The starting design was a 69-residue minibinder, two helices joined by a short loop, set against the regulatory protein RecX from Vibrionaceae.

Target: MPKYNESQIKLRIERVLQRYPTSTSQDVRQRLMLTVKPSYLYSYFVPFYESGRIDDRADIQRAIRAMMKEHLGFSVIAQKLASGRYNFLQVEQALRLLQAEFDHVAQTKRCKVARFGSERPIDEHHQSQVVMYLQKKGHRLTDIWSVLRDERFEF

Starting binder: MEFFSSTFLVFLKAFKDELEFLSNLLRIFRRRGGPGSPYIIEFLKEDIKDVRKELRKFLRFFRRRFRRR

Here is the predicted structure of the unmutated complex.
């Protein structure tokens, strides 16, 4: 249950940003010392996102780099950023730039090789394990089949 | 009566789960509607289209397999 009404929360955000003009979304949440979940606060952040008062660009790029090293597919990266605690306008711009240069087949192959090695699945059971794992990591089925270089379901 | 292997059911679930995941993600970007959203929305729509195409190929493959039993 919030201790403050909407206007009081927005005033507290304003005061944090006056004292700390280069705050990220995480910085503001921590400085407000609220016990509420970050998603509950999101709507109060929107005016400050639109005005550019909250800058998450460095945090977003750090998250993207980490997820790229984990060999995640574009759709899971997009989901994690969009569901996260970031300035959504900056998330959209980062995803637009990422999508334009994202090599889906290469990322799928990195993910497959890291978990299962370079060899093709030896039977239908192994193939289903590979497909399910790569799908869960956000890779597209078309890219998965391209990496496996098999006619699907032939064993 | 259904004569599907556990592998068939696993792949069918994978197609269903991916379509559901992509649809939910598409809904997120449509709801927020920022300037960059049209690019992401178009990508997701094409991905959904491709998954549906692959599902159709998958179902045709299993229909042929049952005819040969």
């Amino acid at each position: 249950m919030p201790k403050y009404n909407e206007s009081q929360i927005k005033l507290r955000i304003e005061r944090v940003l006056q004292r700390y003009p280069t705050s990220t979304s995480q910085d503001v949440r921590q400085r407000l010392m609220l016990t509420v979940k970050p998603s509950y606060l999101y709507s109060y952040f929107v005016p400050f996102y639109e005005s550019g008062r909250i800058d998450d660009r460095a945090d977003i790029q750090r998250a993207i780099r980490a997820m790229m090293k984990e060999h995640l597919g574009f759709s899971v990266i997009a989901q994690k950023l969009a569901s996260g605690r970031y300035n959504f306008l900056q998330v959209e711009q980062a995803l637009r730039l990422l999508q334009a240069e994202f090599d889906h087949v290469a990322q799928t192959k990195r993910c497959k090789v890291a978990r299962f090695g370079s060899e093709r699945p030896i039977d239908e059971h192994h193939q289903s394990q590979v497909v399910m794992y790569l799908q869960k990591k956000g890779h597209r089925l078309t890219d998965i089949w391209s990496v496996l270089r098999d006619e699907r379901f032939e064993f | 009566m259904e004569f599907f292997s556990s592998t068939f059911l696993v792949f069918l679930k994978a197609f269903k789960d991916e379509l559901e995941f992509l649809s939910n993600l598409l809904r997120i970007f449509r709801r927020r509607g920022g300037p960059g959203s049209p690019y992401i929305i178009e990508f997701l729509k094409e991905d959904i289209k491709d998954v549906r195409k692959e599902l159709r190929k998958f179902l045709r493959f299993f229909r042929r397999r049952f005819r040969r039993r």

Both helices lay along a largely helical face of RecX. In the first, F11 and F15 met a hydrophobic patch including the target's V131, L141 and W145, E18 hydrogen-bonded to its Q135, and F21, L25 and F29 followed the helix carrying its S75, A78 and Q79. The loop reached the target's E92, and the second helix ran back past its L95, F74 and T142.

All structures and binding changes here were computed by a model assessing predicted interfaces, and none was measured. Each round applied swaps to the incumbent, the best binder so far.

## Round 1: Positions 14, 21 and 34

Together, A14->E, F21->I and G34->A were predicted to diminish binding sharply. In the first helix, A14 had made a backbone hydrogen bond to the target's Q135 and F21 had covered its S75, V76 and Q79; the loop's G34 had bonded to its E92. The variant could not be placed reliably, so blame could not be assigned.

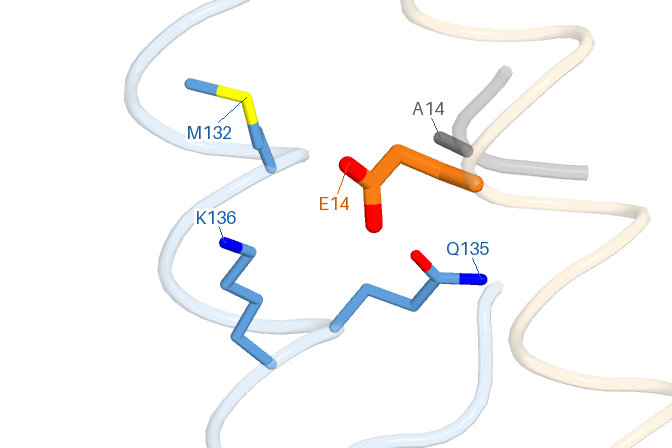
A14->E near the target's M132, Q135 and K136, with the old side chain gray, the new one orange and target residues blue. Throughout, dashed lines are the polar contacts of just the one model drawn; a bond that most other predictions lack is treated as absent in the text.

## Round 2: Position 25

L25->H, in the first helix, ranked lower. Leucine had nestled against the target's S75, A78 and Q79, whereas the histidine variant found no dependable placement. A flat, polar ring probably suited the spot less than a branched hydrocarbon.

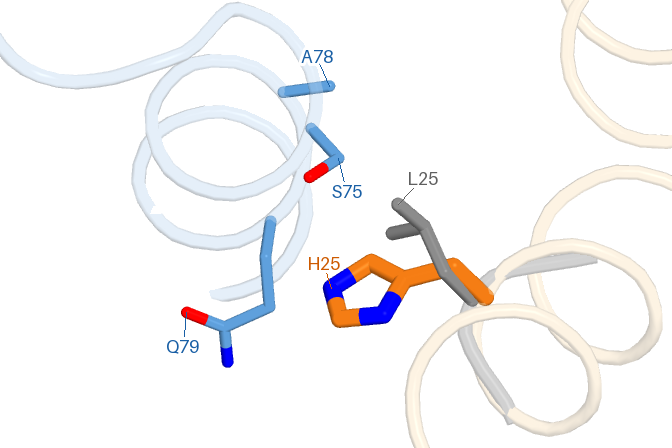
L25->H laid onto the earlier pose, beside the target's S75, A78 and Q79.

## Round 3: Positions 10 and 25

With V10->M and L25->R, predicted binding was much weaker. V10, early in the first helix, had touched the target's M132, and no trustworthy complex emerged after the swaps. Forcing a charge into leucine's place near the target's A78 was a plausible cause, though methionine may have contributed.

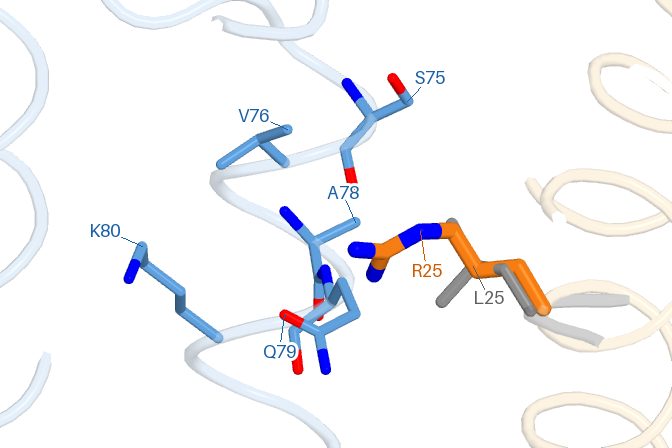
L25->R laid onto the earlier pose, near the target's S75, A78, Q79 and K80.

## Round 4: Position 29

F29->R made the design far less likely to bind, by the model. Late in the first helix, the phenylalanine had sat among the target's A78, A82, F88 and L95. Arginine left the binding mode uncertain, presumably because these nonpolar neighbours could not compensate a charge. The starting design remained the incumbent.

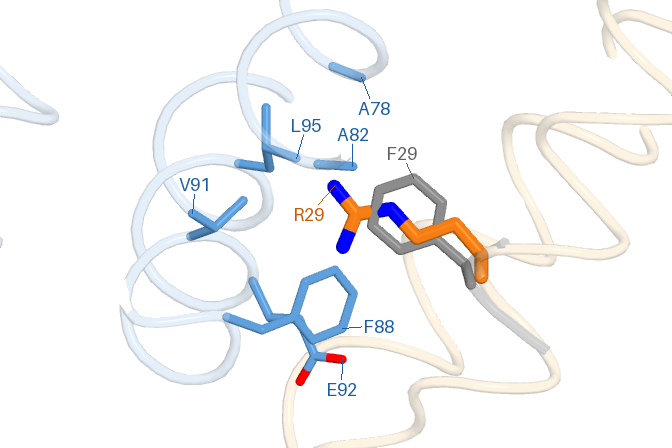
F29->R laid onto the earlier pose, among the target's A78, A82, F88, E92 and L95.

## Round 5: Positions 54 and 62

E54->L and F62->Y, both in the second helix, were predicted to boost binding. E54 had touched the target's T142 and formed a salt bridge with its R152. Leucine gave up that pairing but met the target's L141, T142 and F155, while position 62 had no consistent partner before or after. Added hydrophobic contact was the likelier explanation, though neither swap was tested alone. Both were carried forward.

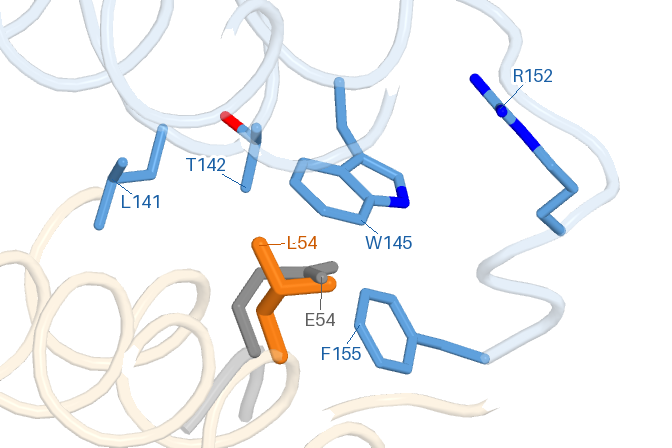
E54->L with the target's L141, T142, W145, R152 and F155.

## Round 6: Positions 25 and 51

The pair L25->M and V51->E ranked far lower. V51, in the second helix, had made no lasting target contact, and the variant's placement was unreliable. Methionine may have fitted the target's A78 less snugly than leucine, or glutamate may have disturbed the binder's own packing.

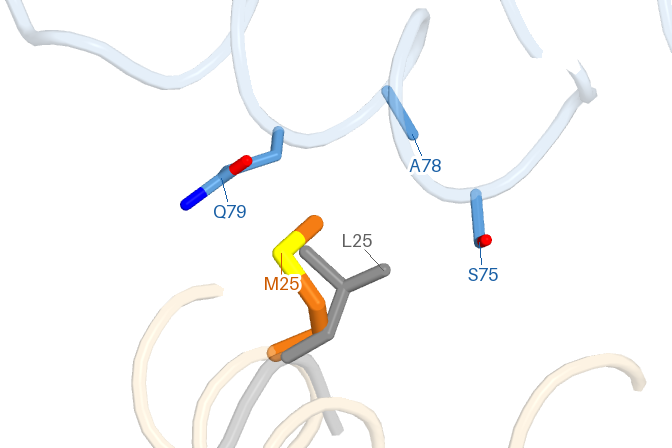
L25->M beside the target's S75, A78 and Q79.

## Round 7: Position 37

Predicted binding was stronger with S37->A, near the start of the second helix. Serine had hydrogen-bonded to the target's E92, which alanine only grazed, and the binder's F29 lost touch with the target's F88. These contacts did not explain the gain, though alanine's preference for helices might. This variant became the incumbent.

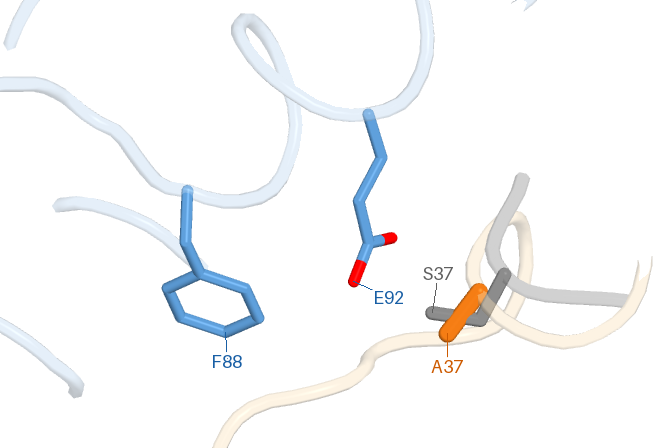
S37->A near the target's F88 and E92.

## Round 8: Position 18

E18->L was expected to give a much weaker binder. From the middle of the first helix, glutamate had hydrogen-bonded to the target's Q135 and the backbone of its L141, while touching its R140. Leucine still reached Q135 and L141 but could make neither bond, suggesting that the carboxylate mattered more than filling the space.

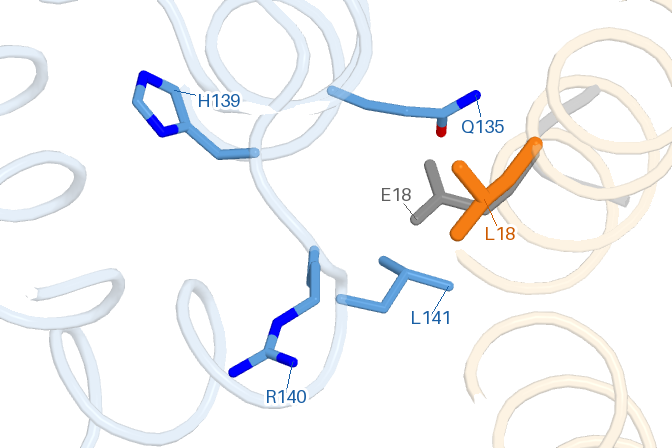
E18->L with the target's Q135, H139, R140 and L141.

## Round 9: Positions 18, 32 and 54

Combining E18->N, R32->A and L54->F greatly weakened predicted binding. The shorter asparagine scarcely reached the target's Q135. At the end of the first helix, R32 had touched the target's Y42 and bonded to its A82 backbone; alanine met only its F88. F54 reached the target's L141, W145 and F155, but any benefit was apparently outweighed, perhaps by the lost hydrogen bonds.

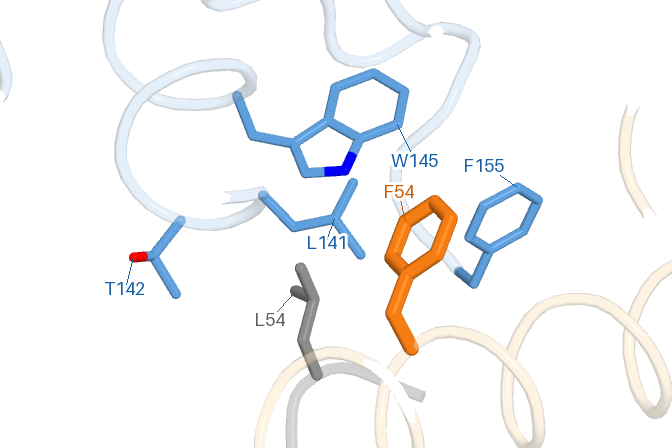
L54->F with the target's L141, T142, W145 and F155.

## Round 10: Positions 18, 32 and 33

The variant carrying E18->M, R32->I and G33->K ranked well below the incumbent. Methionine touched the target's Q135 and L141 without bonding, and isoleucine exchanged arginine's contacts for the target's F88. In the loop, lysine brushed the target's E92 as faintly as glycine had. Losing E18's hydrogen bonds was again a likely factor.

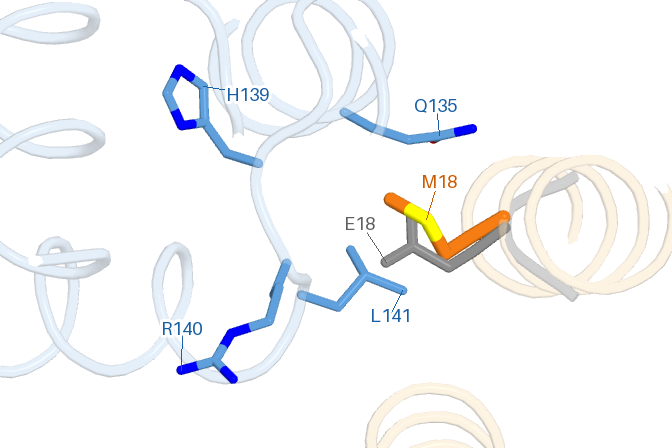
E18->M with the target's Q135, H139, R140 and L141.

## Round 11: Positions 34, 40 and 47

By the model, G34->D, I40->Y and D47->Q left the design much less likely to bind. In the second helix, I40 had leaned on the target's L95 and D47 on its R140. No credible pose remained to inspect. Aspartate in the loop could have repelled the target's E92, and tyrosine could have crowded its L95.

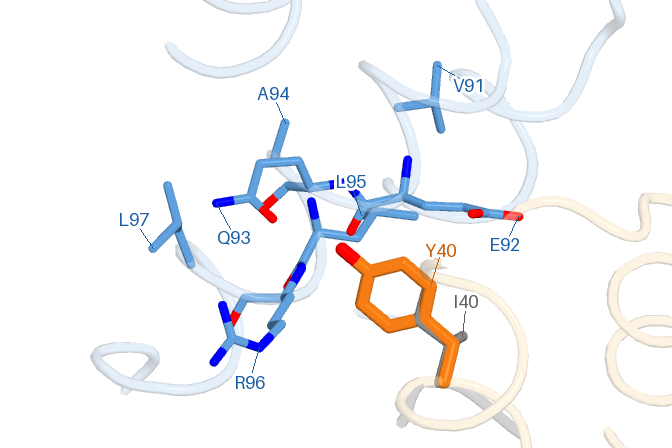
I40->Y laid onto the earlier pose, beside the target's E92, L95 and R96.

## Round 12: Positions 40, 43 and 61

Predicted binding held about steady with I40->L, F43->G and F61->K, all in the second helix. L40 touched the target's E92 as well as L95. Glycine shed F43's contacts with the target's F74 and H104, barely reaching its Q99. K61 traded packing against the target's last residues for a salt bridge to its E154, and the binder's D47 formed another with the target's R140. New charge pairs may have offset lost packing. The incumbent stayed.

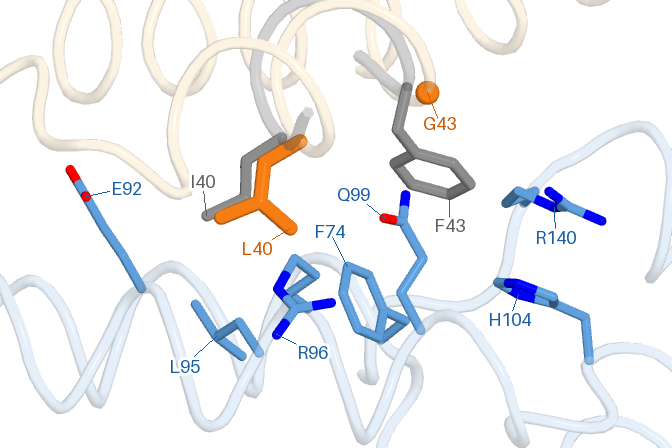
I40->L and F43->G near the target's F74, E92, L95, Q99 and H104.

## Round 13: Positions 17, 25 and 32

D17->A, L25->D and R32->E, all in the first helix, were predicted to diminish binding severely. D17 had only skimmed the target's Q135, so the other swaps were likelier causes of the unresolved pose. One put a charge in leucine's place, and the other removed the arginine that had bonded to the target's A82 backbone.

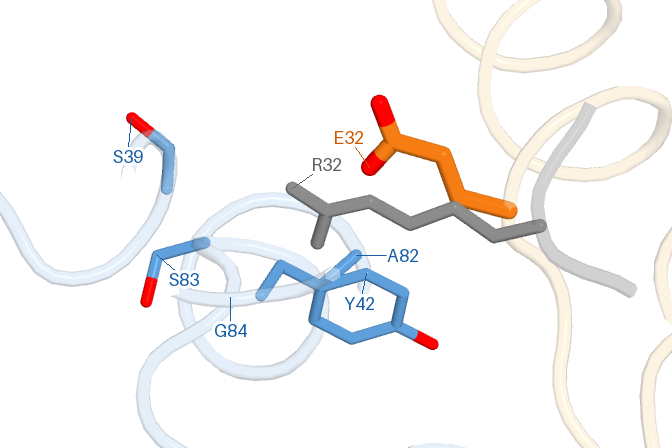
R32->E laid onto the earlier pose, near the target's Y42, A82 and S83.

## Round 14: Positions 14, 21 and 61

A14->V, F21->R and F61->Y together ranked higher. Valine lacked alanine's backbone bond but extended its packing from the target's L141 to V131, M132 and Q135. Where F21 had simply rested on the target, arginine hydrogen-bonded to its S75 and Q135 backbone, plausibly suiting that polar patch. Y61 retained only the target's F155, and Y62 gained a bond to its E124.

Meanwhile, E18 lost its bond to the target's L141 backbone, and F29 left the target's A78 and A82. No single swap could be credited, and all three entered the incumbent.

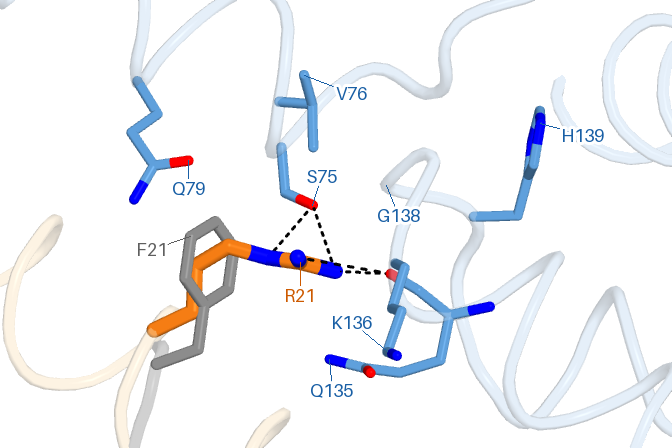
F21->R with the target's S75, V76, Q79 and Q135.

## Round 15: Positions 33, 39 and 44

G33->A, Y39->E and L44->F left the ranking essentially unchanged. The loop alanine remained marginal. In the second helix, E39 lost tyrosine's contact with the target's Q99 but formed a salt bridge with its R96, and F44 reached its F74, S75 and A78, where leucine had no regular partner. The added contacts brought no net predicted gain, and the swaps were dropped.

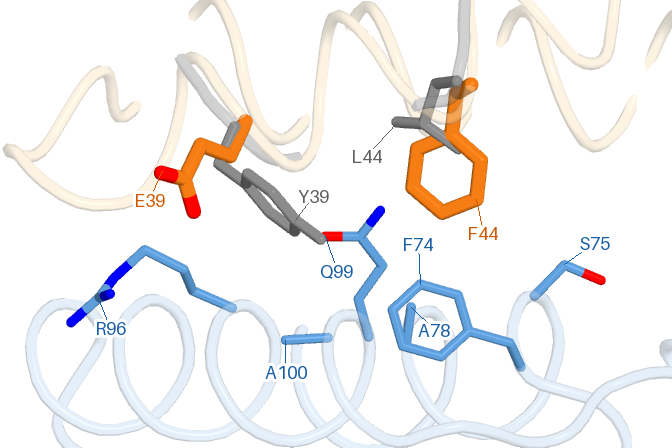
Y39->E and L44->F near the target's F74, S75, A78, R96 and Q99.

## Round 16: Positions 29 and 43

A far weaker binder was expected from F29->Q with F43->Y. F29 had been lying against the target's E92 and L95, and F43 against its F74, Q99 and H104. The variant had no convincing placement. Polarity at 29 was a reasonable suspect, echoing the arginine result, but tyrosine's added hydroxyl could not be excluded.

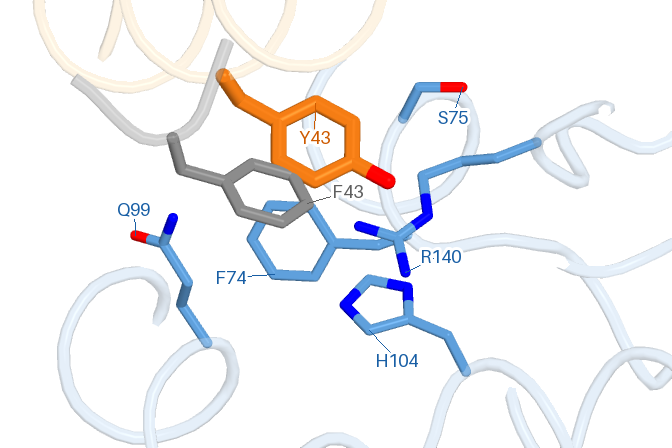
F43->Y with the target's F74, Q99, H104 and R140.

## Round 17: Positions 18, 50 and 54

Predicted binding fell steeply with E18->R, D50->N and L54->F. In the second helix, D50 had hardly met the target's T142, and L54 had touched its L141. The new complex was too uncertain to read, but arginine probably could not accept E18's hydrogen bond and may have been repelled by the target's R140.

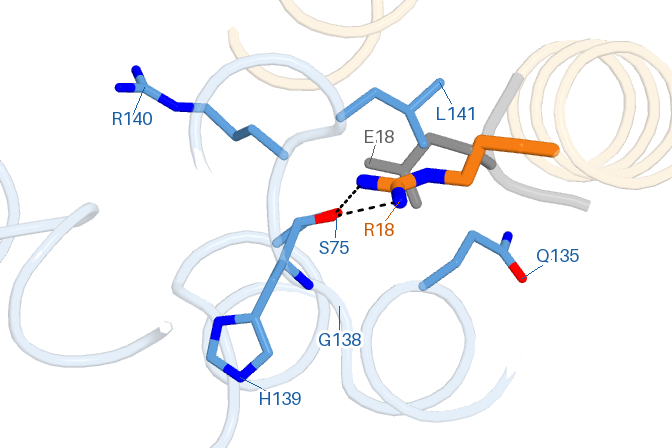
E18->R near the target's S75, Q135, R140 and L141.

## Round 18: Positions 7 and 40

T7->I with I40->L ranked lower. Early in the first helix, isoleucine touched the target's E124 as threonine had. L40 kept the target's L95 but exchanged its R96 for E92. The binder's V10, V14 and F43 lost contact with the target's S128, V131 and H104 respectively, while R21 gained some packing, suggesting a small shift of the whole binder.

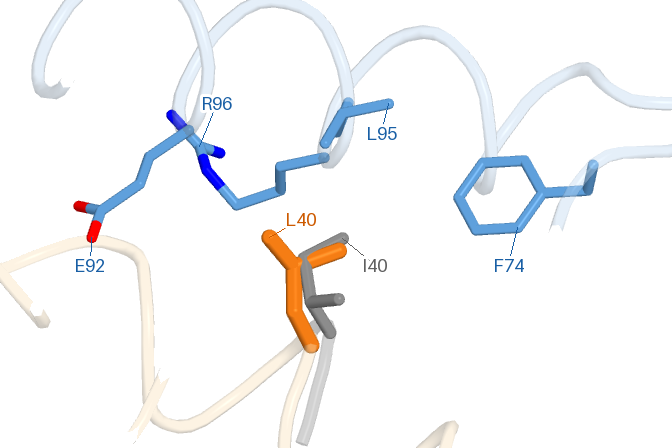
I40->L with the target's F74, E92, L95 and R96.

## Round 19: Position 40

On its own, I40->L was predicted to diminish binding greatly. Leucine left the target's L95 and R96 and only brushed its A78, while the binder's R21, R32 and Y39 lost the target's Q79, F88 and Q99 respectively. Isoleucine's branching may have helped seat the second helix. Leucine had fared less badly alongside other swaps, so its cost apparently depended on context.

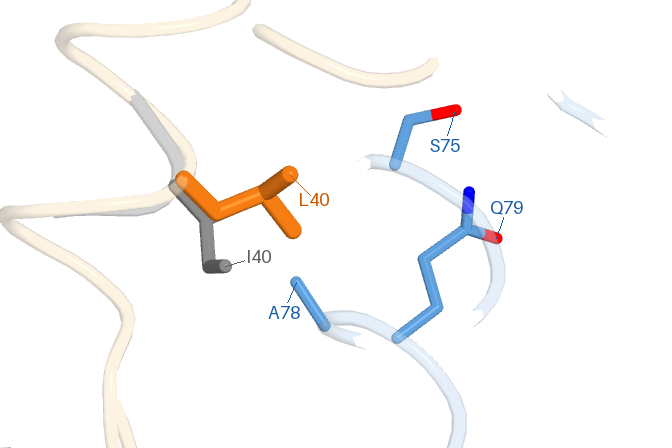
I40->L with the old binder laid onto the new pose, near the target's S75, A78 and Q79.

## What the target wants

The best design overall came from round 14 and carried A14->V, F21->R, S37->A, E54->L, F61->Y and F62->Y. It ranked far higher than the start, with a confidently predicted interface.

Final binder: MEFFSSTFLVFLKVFKDELERLSNLLRIFRRRGGPGAPYIIEFLKEDIKDVRKLLRKFLRYYRRRFRRR

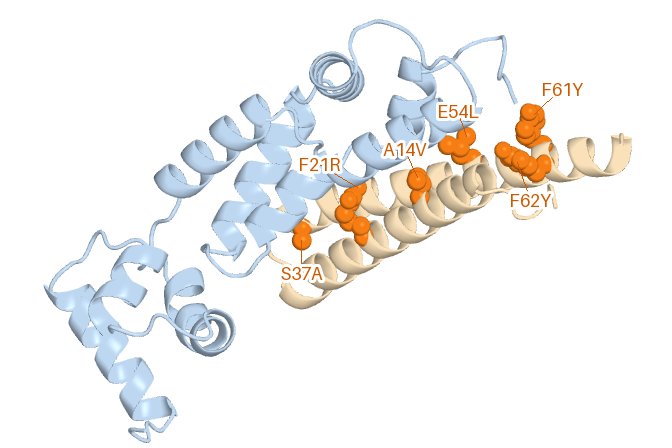
The final complex, with the target pale blue, the binder pale orange and side chains that differ from the start as orange spheres.

The predictions favor hydrophobic binder residues facing the target's V131, M132, L141 and W145: V10, F11, V14, F15, V51 and L54 served here, though F11 and F15 were never varied. Farther along, they favor L25 against the target's A78, with F29 and I40 against its L95. Single swaps supported each of those three.

Among polar contacts, the predictions most clearly favor glutamate at 18, bonding to the target's Q135. Arginine at 21 and tyrosines at 61 and 62 had support only in combination, while alanine at 37 ranked above serine despite losing a bond.

The swaps to avoid, by the model, are polar or charged residues at 25 and 29, replacements for E18, and even the conservative leucine at 40. G34 and R32 also seem worth keeping, although neither was changed alone.